Side-chain preferences of a nanobody against a MoaD family protein

The surface that the nanobody covered on its target, a MoaD family protein from Halanaerobiales, comprised a largely hydrophobic patch on the β-strands, a short helical segment, neighbouring loops and the C-terminal tail. All structures and outcomes described here were computed, and none rests on a binding measurement.

Target sequence: MSVEVKFHSLFRINLKSRGHKYQIENEINVRELIDLLDSDYDDYFSKKLLDAGKISPGSIILLNGENVIHLDGLDTKIKDGDKVTLFPPSAGG

Starting nanobody: DVQLVESGGGLVQAGGSLRLSCAASGFTFSSSSMYWGRQAPGKGREWVSGINEDGSGTAYASSVKGRFTISRDNAKNTLYLQMNNLKPEDTALYYCAKIDVIEDDDGMYDLITYWGQGTQVTVSS

In silico complex, binder last:
């Protein structure tokens, strides 16, 4: 399974990266994708996107352009060829 | 034109309650996720709570969880924040916000945030 993860805003700037492609043998959900990212980035993504294991307000996680809060949140399943875009909480307008 | 107008702020004693309202116009309110943010004196703006378009999904900052409740009335194009057990550290200018997702020709997603003018909440000890 292939998943493209796109970093936006402060994630892109602070990590000096536009994203990460994952080749994954198992079906995963959004929570599990964050765990994979954390293993590569020293828990950086869960610290920014989650609060007590739930999506922080102002954090935006898009699955193919759809905010996962409209789907199953962190339990939303990821399929082959999906694009996940991550926006850290930002109060700037 | 997107317009967001907050009201319901004021001076309240610690332990008290306030209910904030945000009147929305210039977009399809019932199709939009809505958010509350706040800015305390001398600090940056922080997100407080969010709600999806039909109200079934909510999120809260840990500092307000269990004390604040976000809700919406799509028939009245109005967003609410019920604030209970208020603390001096909740003193801030409170903003409602709308976040739109846009897509460019390369399939890249970005966000546009629309803010209201804010309503002041002051909690005295």
């Amino acid at each position: 399974m292939s998943v493209e993860v796109k970093f936006h805003s402060l994630f892109r700037i602070n990590l000096k990266s536009r994203g990460h492609k994952y080749q994954i043998e198992n079906e995963i959900n959004v929570r599990e994708l964050i765990d994979l990212l954390d293993s590569d980035y020293d828990d950086y993504f869960s610290k920014k996107l989650l609060d007590a294991g739930k999506i922080s307000p102002g954090s935006i996680i898009l699955l193919n352009g759809e905010n996962v809060i409209h789907l199953d949140g962190l339990d939303t399943k990821i399929k082959d060829g999906d694009k996940v875009t991550l926006f850290p909480p930002s109060a700037g307008g | 034109d997107v317009q967001l107008v907050e009201s319901g702020g004021g001076l309240v004693q610690a332990g008290g309650s306030l209910r904030l309202s945000c009147a929305a116009s210039g977009f399809t309110f019932s199709s939009s996720s809505m958010y509350w943010g706040r800015q305390a004196p001398g600090k940056g703006r922080e997100w407080v709570s969010g709600i999806n378009e039909d109200g079934s999904g909510t999120a809260y900052a840990s500092s307000v969880k269990g004390r604040f409740t976000i809700s919406r009335d799509n028939a009245k194009n109005t967003l609410y924040l019920q604030m209970n057990n208020l603390k001096p550290e909740d003193t801030a200018l409170y903003y409602c916000a709308k976040i739109d997702v846009i897509e460019d020709d390369d399939g890249m997603y970005d966000l546009i945030t629309y803010w209201g003018q804010g309503t002041q909440v002051t909690v005295s000890s």

Residues were numbered sequentially along each chain, without an antibody numbering scheme. In the starting design, CDR3 residues V101, Y109 and L111 covered the strand patch around target I60, L62 and F87. CDR2 residues N52 and E53 met the target's helical I69 and H70, while framework residues R45, W47 and W115 lay against target P57, G58, S90 and A91. Each design was compared with the best one so far, called the reference.

E53Q, in CDR2, was predicted to bind more tightly and became the reference. Both side chains rested against target H70, although the glutamate's hydrogen bond to it was lost. Elsewhere, binder K65 exchanged a repulsive approach to target K54 for a salt bridge with D51, which may have contributed.

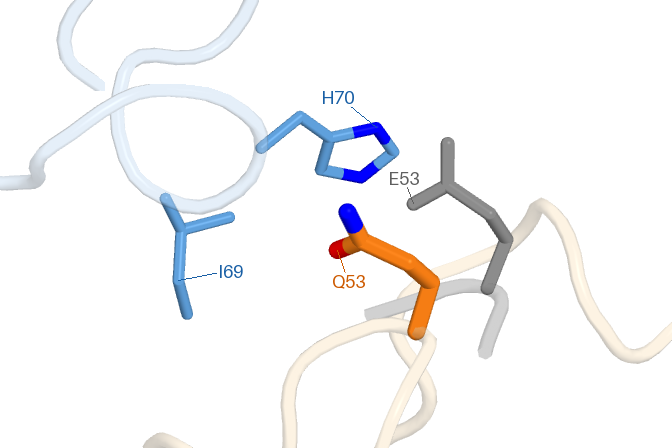
E53Q beside target I69 and H70, with the old side chain gray, the new one orange and target residues blue. These views use one predicted model apiece and draw its polar contacts as dashes; the discussion ignores those that don't recur across predictions.

M108E, in CDR3, gave a predicted gain and was carried forward. Methionine had only grazed target K6, whereas glutamate formed salt bridges with K6 and R12, suggesting that an acid suited this basic edge of the site.

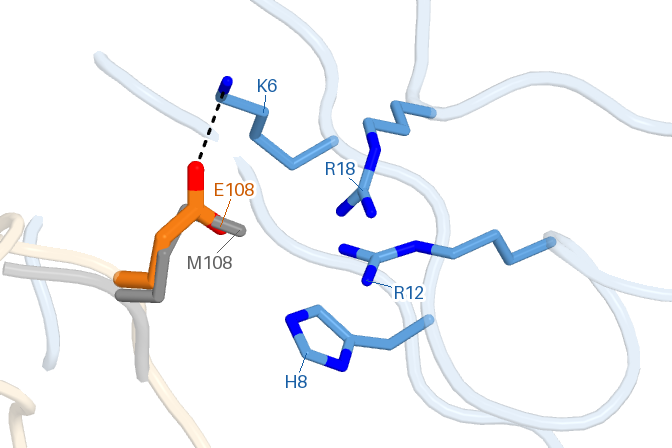
M108E with target K6, H8, R12 and R18.

Q53S reduced predicted binding. In the reference, glutamine lay against target H70 and hydrogen-bonded to its backbone. Serine, probably too short, scarcely reached that residue, and the backbone hydrogen bond from binder S33 to H70 also disappeared.

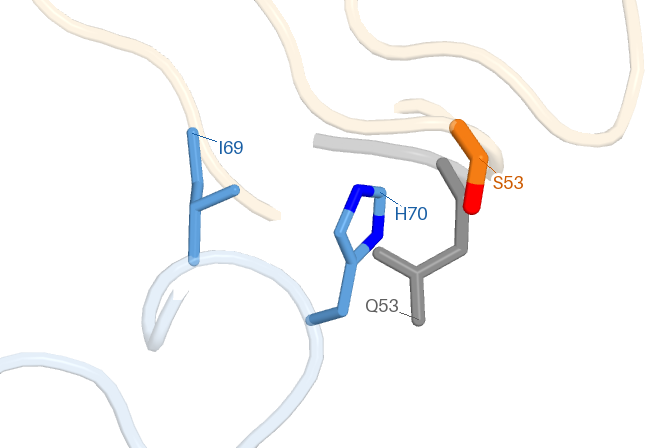
Q53S with target I69 and H70.

L111V, in CDR3, was predicted to be severely damaging. Leucine had sat against target I60 and F87, and with valine the nanobody could not be placed reliably. The shorter, β-branched side chain presumably failed to fill this hydrophobic site.

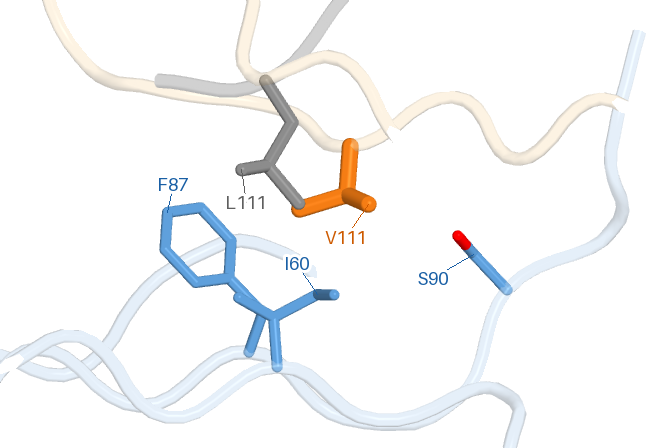
L111V with target I60, F87 and S90.

N52F, in CDR2, was a poorer predicted binder. The ring touched target I55, P57 and I69 but could not reproduce asparagine's hydrogen bond to the I69 backbone. Binder Y35 gained a hydrogen bond to the target P57 backbone, while binder W47 and Q53 lost their packing against P57 and H70, respectively. The added bulk appeared to unsettle its neighbours.

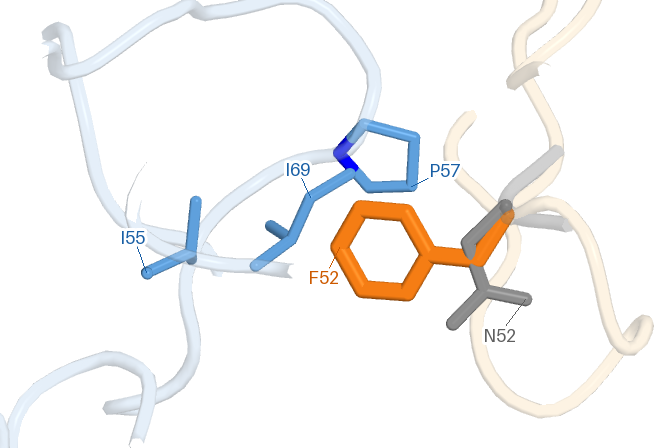
N52F with target I55, P57 and I69, the old binder laid onto the new pose.

L111G caused a large predicted loss. Glycine removed the side chain that had covered target I60 and F87, and no dependable complex emerged. Together with the valine result, this pointed to a need for leucine's nonpolar reach.

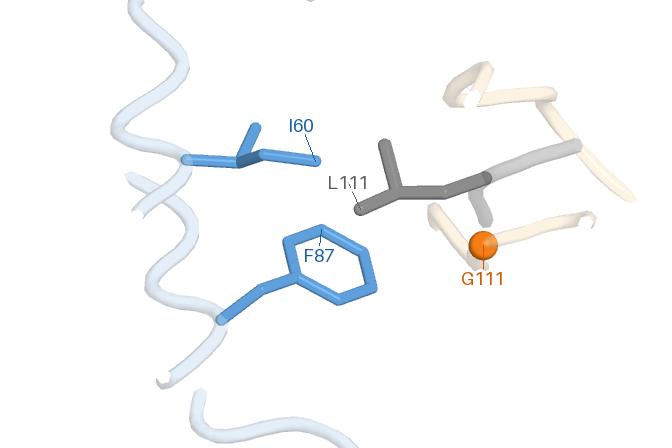
L111G with target I60 and F87.

I51F, in CDR2, was predicted to bind far more weakly. The variant had no well-defined binding position, yet isoleucine had made no consistent target contact, so the contacts did not explain the result. The larger ring may have disturbed the nanobody's own packing.

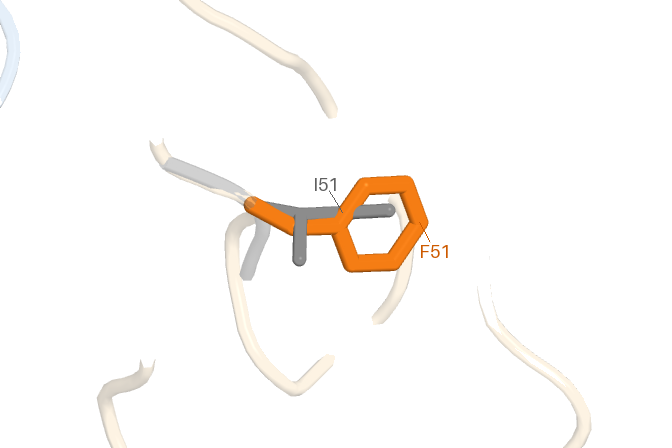
I51F laid onto the earlier design's pose, with no target residue close enough to draw.

With N52W, predicted binding was sharply reduced. Asparagine had fitted against target I69 and bonded to its backbone, whereas tryptophan yielded no trustworthy arrangement. As with phenylalanine, a large ring seemed a poor substitute for a compact polar group.

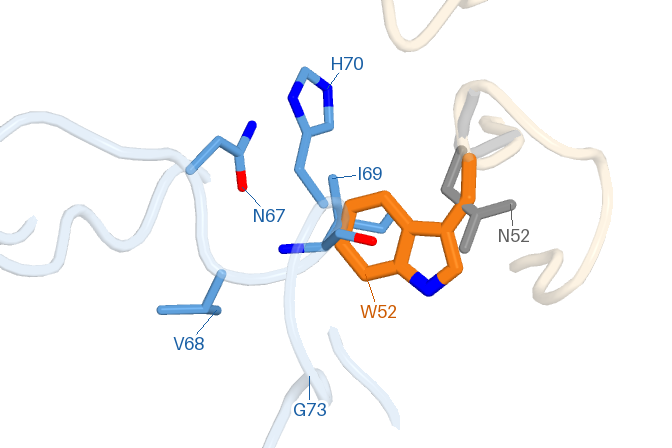
N52W laid onto the earlier design's pose, with target N67, V68, I69, H70 and G73.

Q53D was predicted to be tolerated, and the reference kept glutamine. Aspartate still leaned on target H70 without bonding to its backbone, and binder Y109 lost a hydrogen bond to target G65. Because this acid did about as well as glutamine, charge removal alone was unlikely to explain the earlier gain from E53Q.

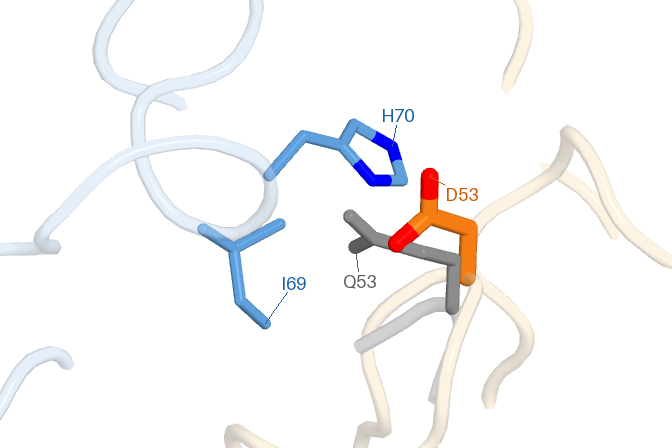
Q53D with target I69 and H70.

S33N, in CDR1, made a much poorer predicted binder. Serine had nestled against target I69 and H70, with its backbone hydrogen-bonded to H70. The variant could not be positioned with any certainty, perhaps because this close approach left no room for asparagine.

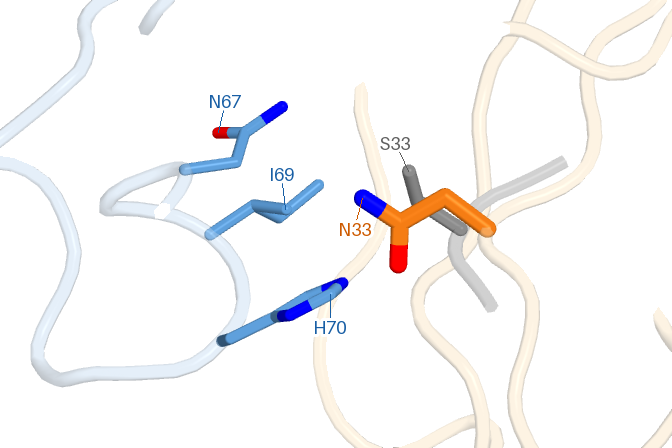
S33N with target N67, I69 and H70.

Y109I, in CDR3, was predicted to be highly damaging. Tyrosine had spanned target L62, N64, G65 and K83, hydrogen-bonding to the N64 and G65 backbones and, through its own backbone, to H8. Isoleucine offered neither ring nor hydroxyl, a plausible reason why no reliable complex was obtained.

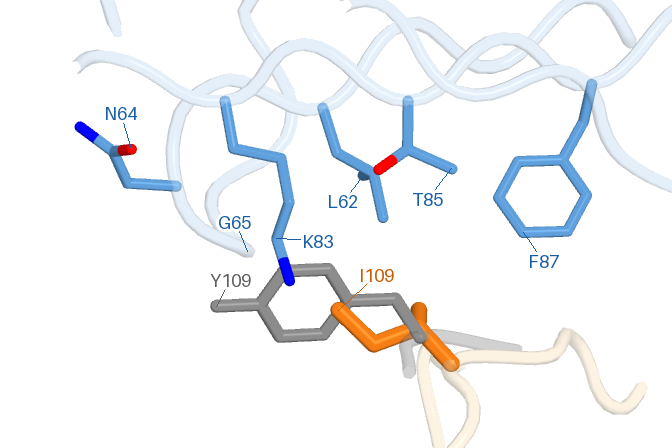
Y109I with target L62, N64, G65, K83, T85 and F87.

Y35T, in CDR1, brought a large predicted loss. Tyrosine had only brushed target G58, I60 and N67, too little to explain why the variant lacked a settled binding mode. Its ring may instead have supported the surrounding binder loops.

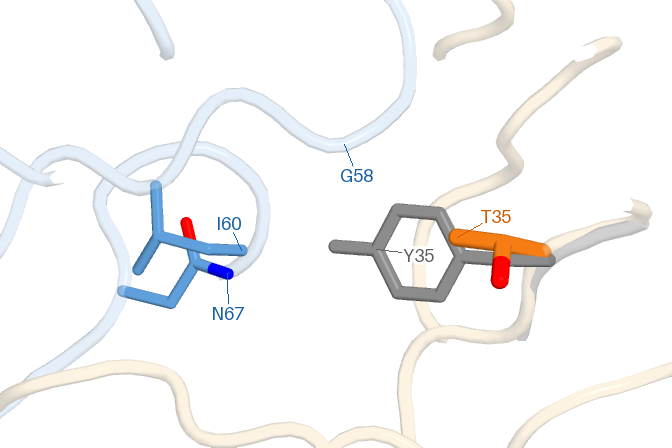
Y35T laid onto the earlier design's pose, with target G58, I60 and N67.

T113Q, in CDR3, was predicted to be advantageous and joined the reference. Threonine had made no lasting contact, whereas the longer glutamine hydrogen-bonded to the backbone of target S90 and G92, where small residues leave the main chain accessible. Binder R45 and W47 also gained packing against this tail. These additions apparently outweighed losses elsewhere, including the salt bridge from binder K65 to target D51.

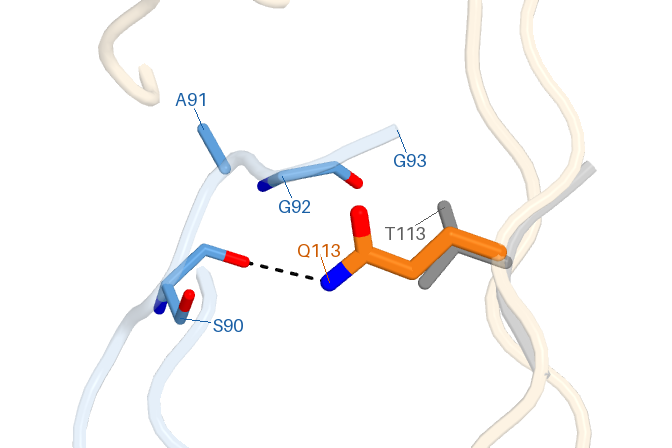
T113Q with target S90, A91, G92 and G93.

Y109L was predicted to bind more weakly. Leucine preserved the backbone hydrogen bond to target H8 and the contact with L62, but gave up N64, G65 and K83, including the bond to the N64 backbone. An aliphatic side chain thus seemed to perform only part of tyrosine's role.

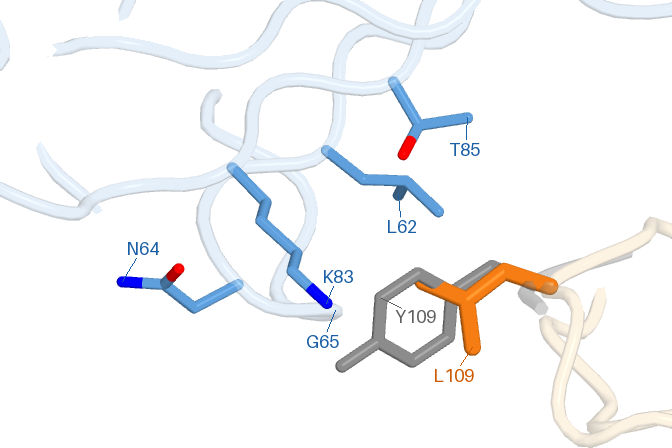
Y109L with target L62, N64, G65, K83 and T85.

G57Y, in CDR2, improved predicted binding and was retained. Where glycine had made no persistent contact, tyrosine lay against target K54 and I69 and hydrogen-bonded to the I55 backbone. It probably filled vacant space between the target's loop and helix.

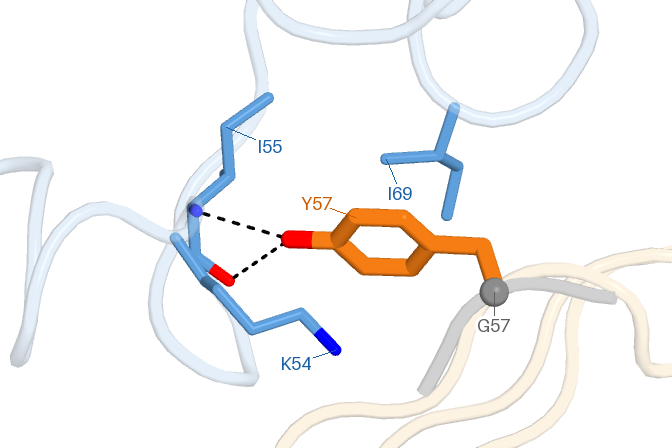
G57Y with target K54, I55 and I69.

Y57K produced a predicted loss. Lysine kept contact with target I69 but left K54 and I55 for D72 and G73, forming no salt bridge with D72. The backbone hydrogen bond from binder G107 to target K83 was also lost. A flexible, charged chain apparently could not replace the ring and its hydroxyl.

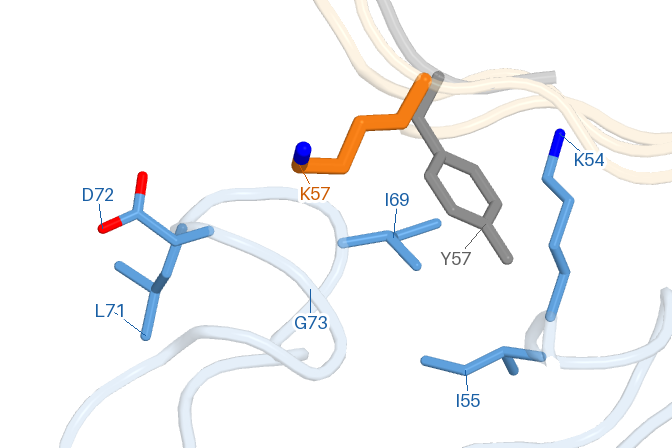
Y57K with target K54, I55, I69, L71, D72 and G73.

S31Q, in CDR1, left predicted binding essentially unchanged and was not adopted. Both residues made only glancing contact with target H70, consistent with a position at the rim of the interface.

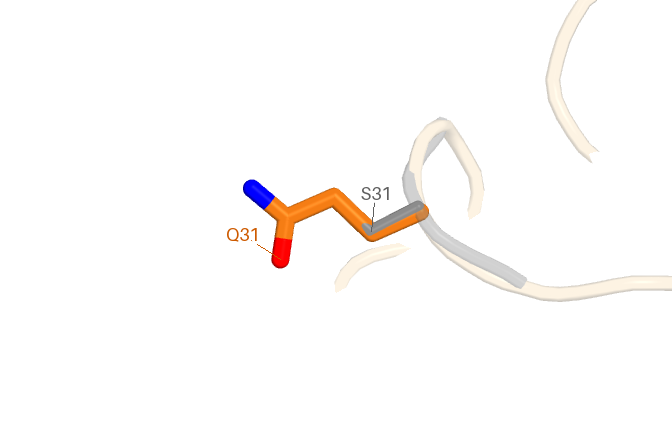
S31Q, with no target residue close enough to draw.

S32G, also in CDR1, was predicted to be neutral, so the reference stood. Neither residue did more than skim target H70. Binder S33 gained a backbone hydrogen bond to H70 while binder Q53 lost its bond to the same residue, changes that may have cancelled.

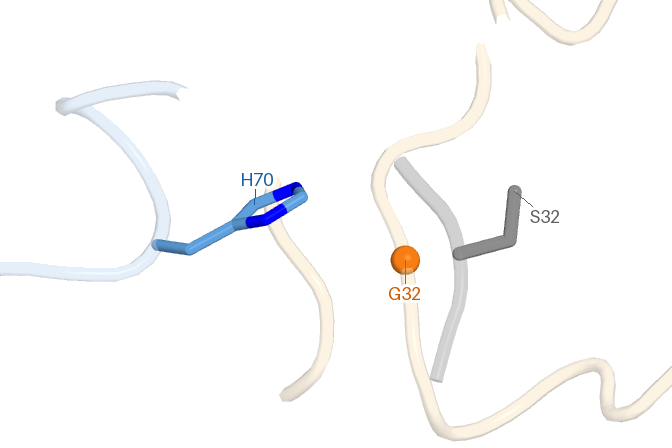
S32G with target H70.

The best design overall was E53Q+M108E+T113Q+G57Y, a far better predicted binder than the start, with a confidently modelled interface.

Its sequence was: DVQLVESGGGLVQAGGSLRLSCAASGFTFSSSSMYWGRQAPGKGREWVSGINQDGSYTAYASSVKGRFTISRDNAKNTLYLQMNNLKPEDTALYYCAKIDVIEDDDGEYDLIQYWGQGTQVTVSS

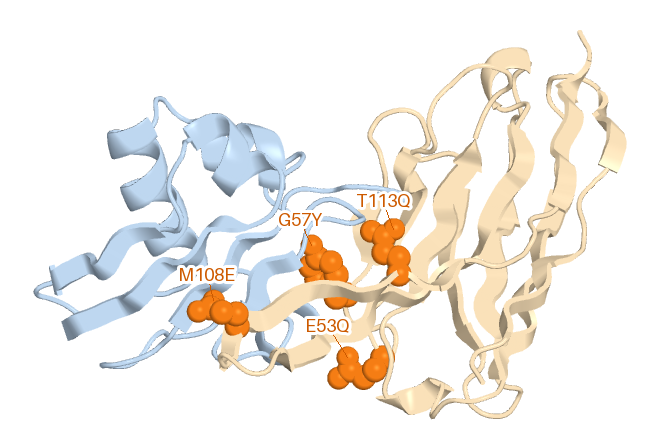
The final complex, with the target pale blue, the binder pale orange and the side chains that differ from the start as orange spheres.

Taken together, the predictions favored a binder that covered the target's hydrophobic strands with leucine at 111 and tyrosine at 109, while framework R45, W47 and W115 lay along the tail and adjacent loop. Against the target's helix they favored compact polar residues, serine at 33 and asparagine at 52, with glutamine or aspartate at 53. Around this core they favored glutamate at 108 facing target K6, glutamine at 113 reaching the tail's backbone, and tyrosine at 57 bridging loop and helix. They argued against shortening binder residue 111, replacing the tyrosines at 35, 57 or 109, placing serine at 53, and adding bulk at 33, 51 or 52. Binder positions 31 and 32 appeared indifferent to the edits tried.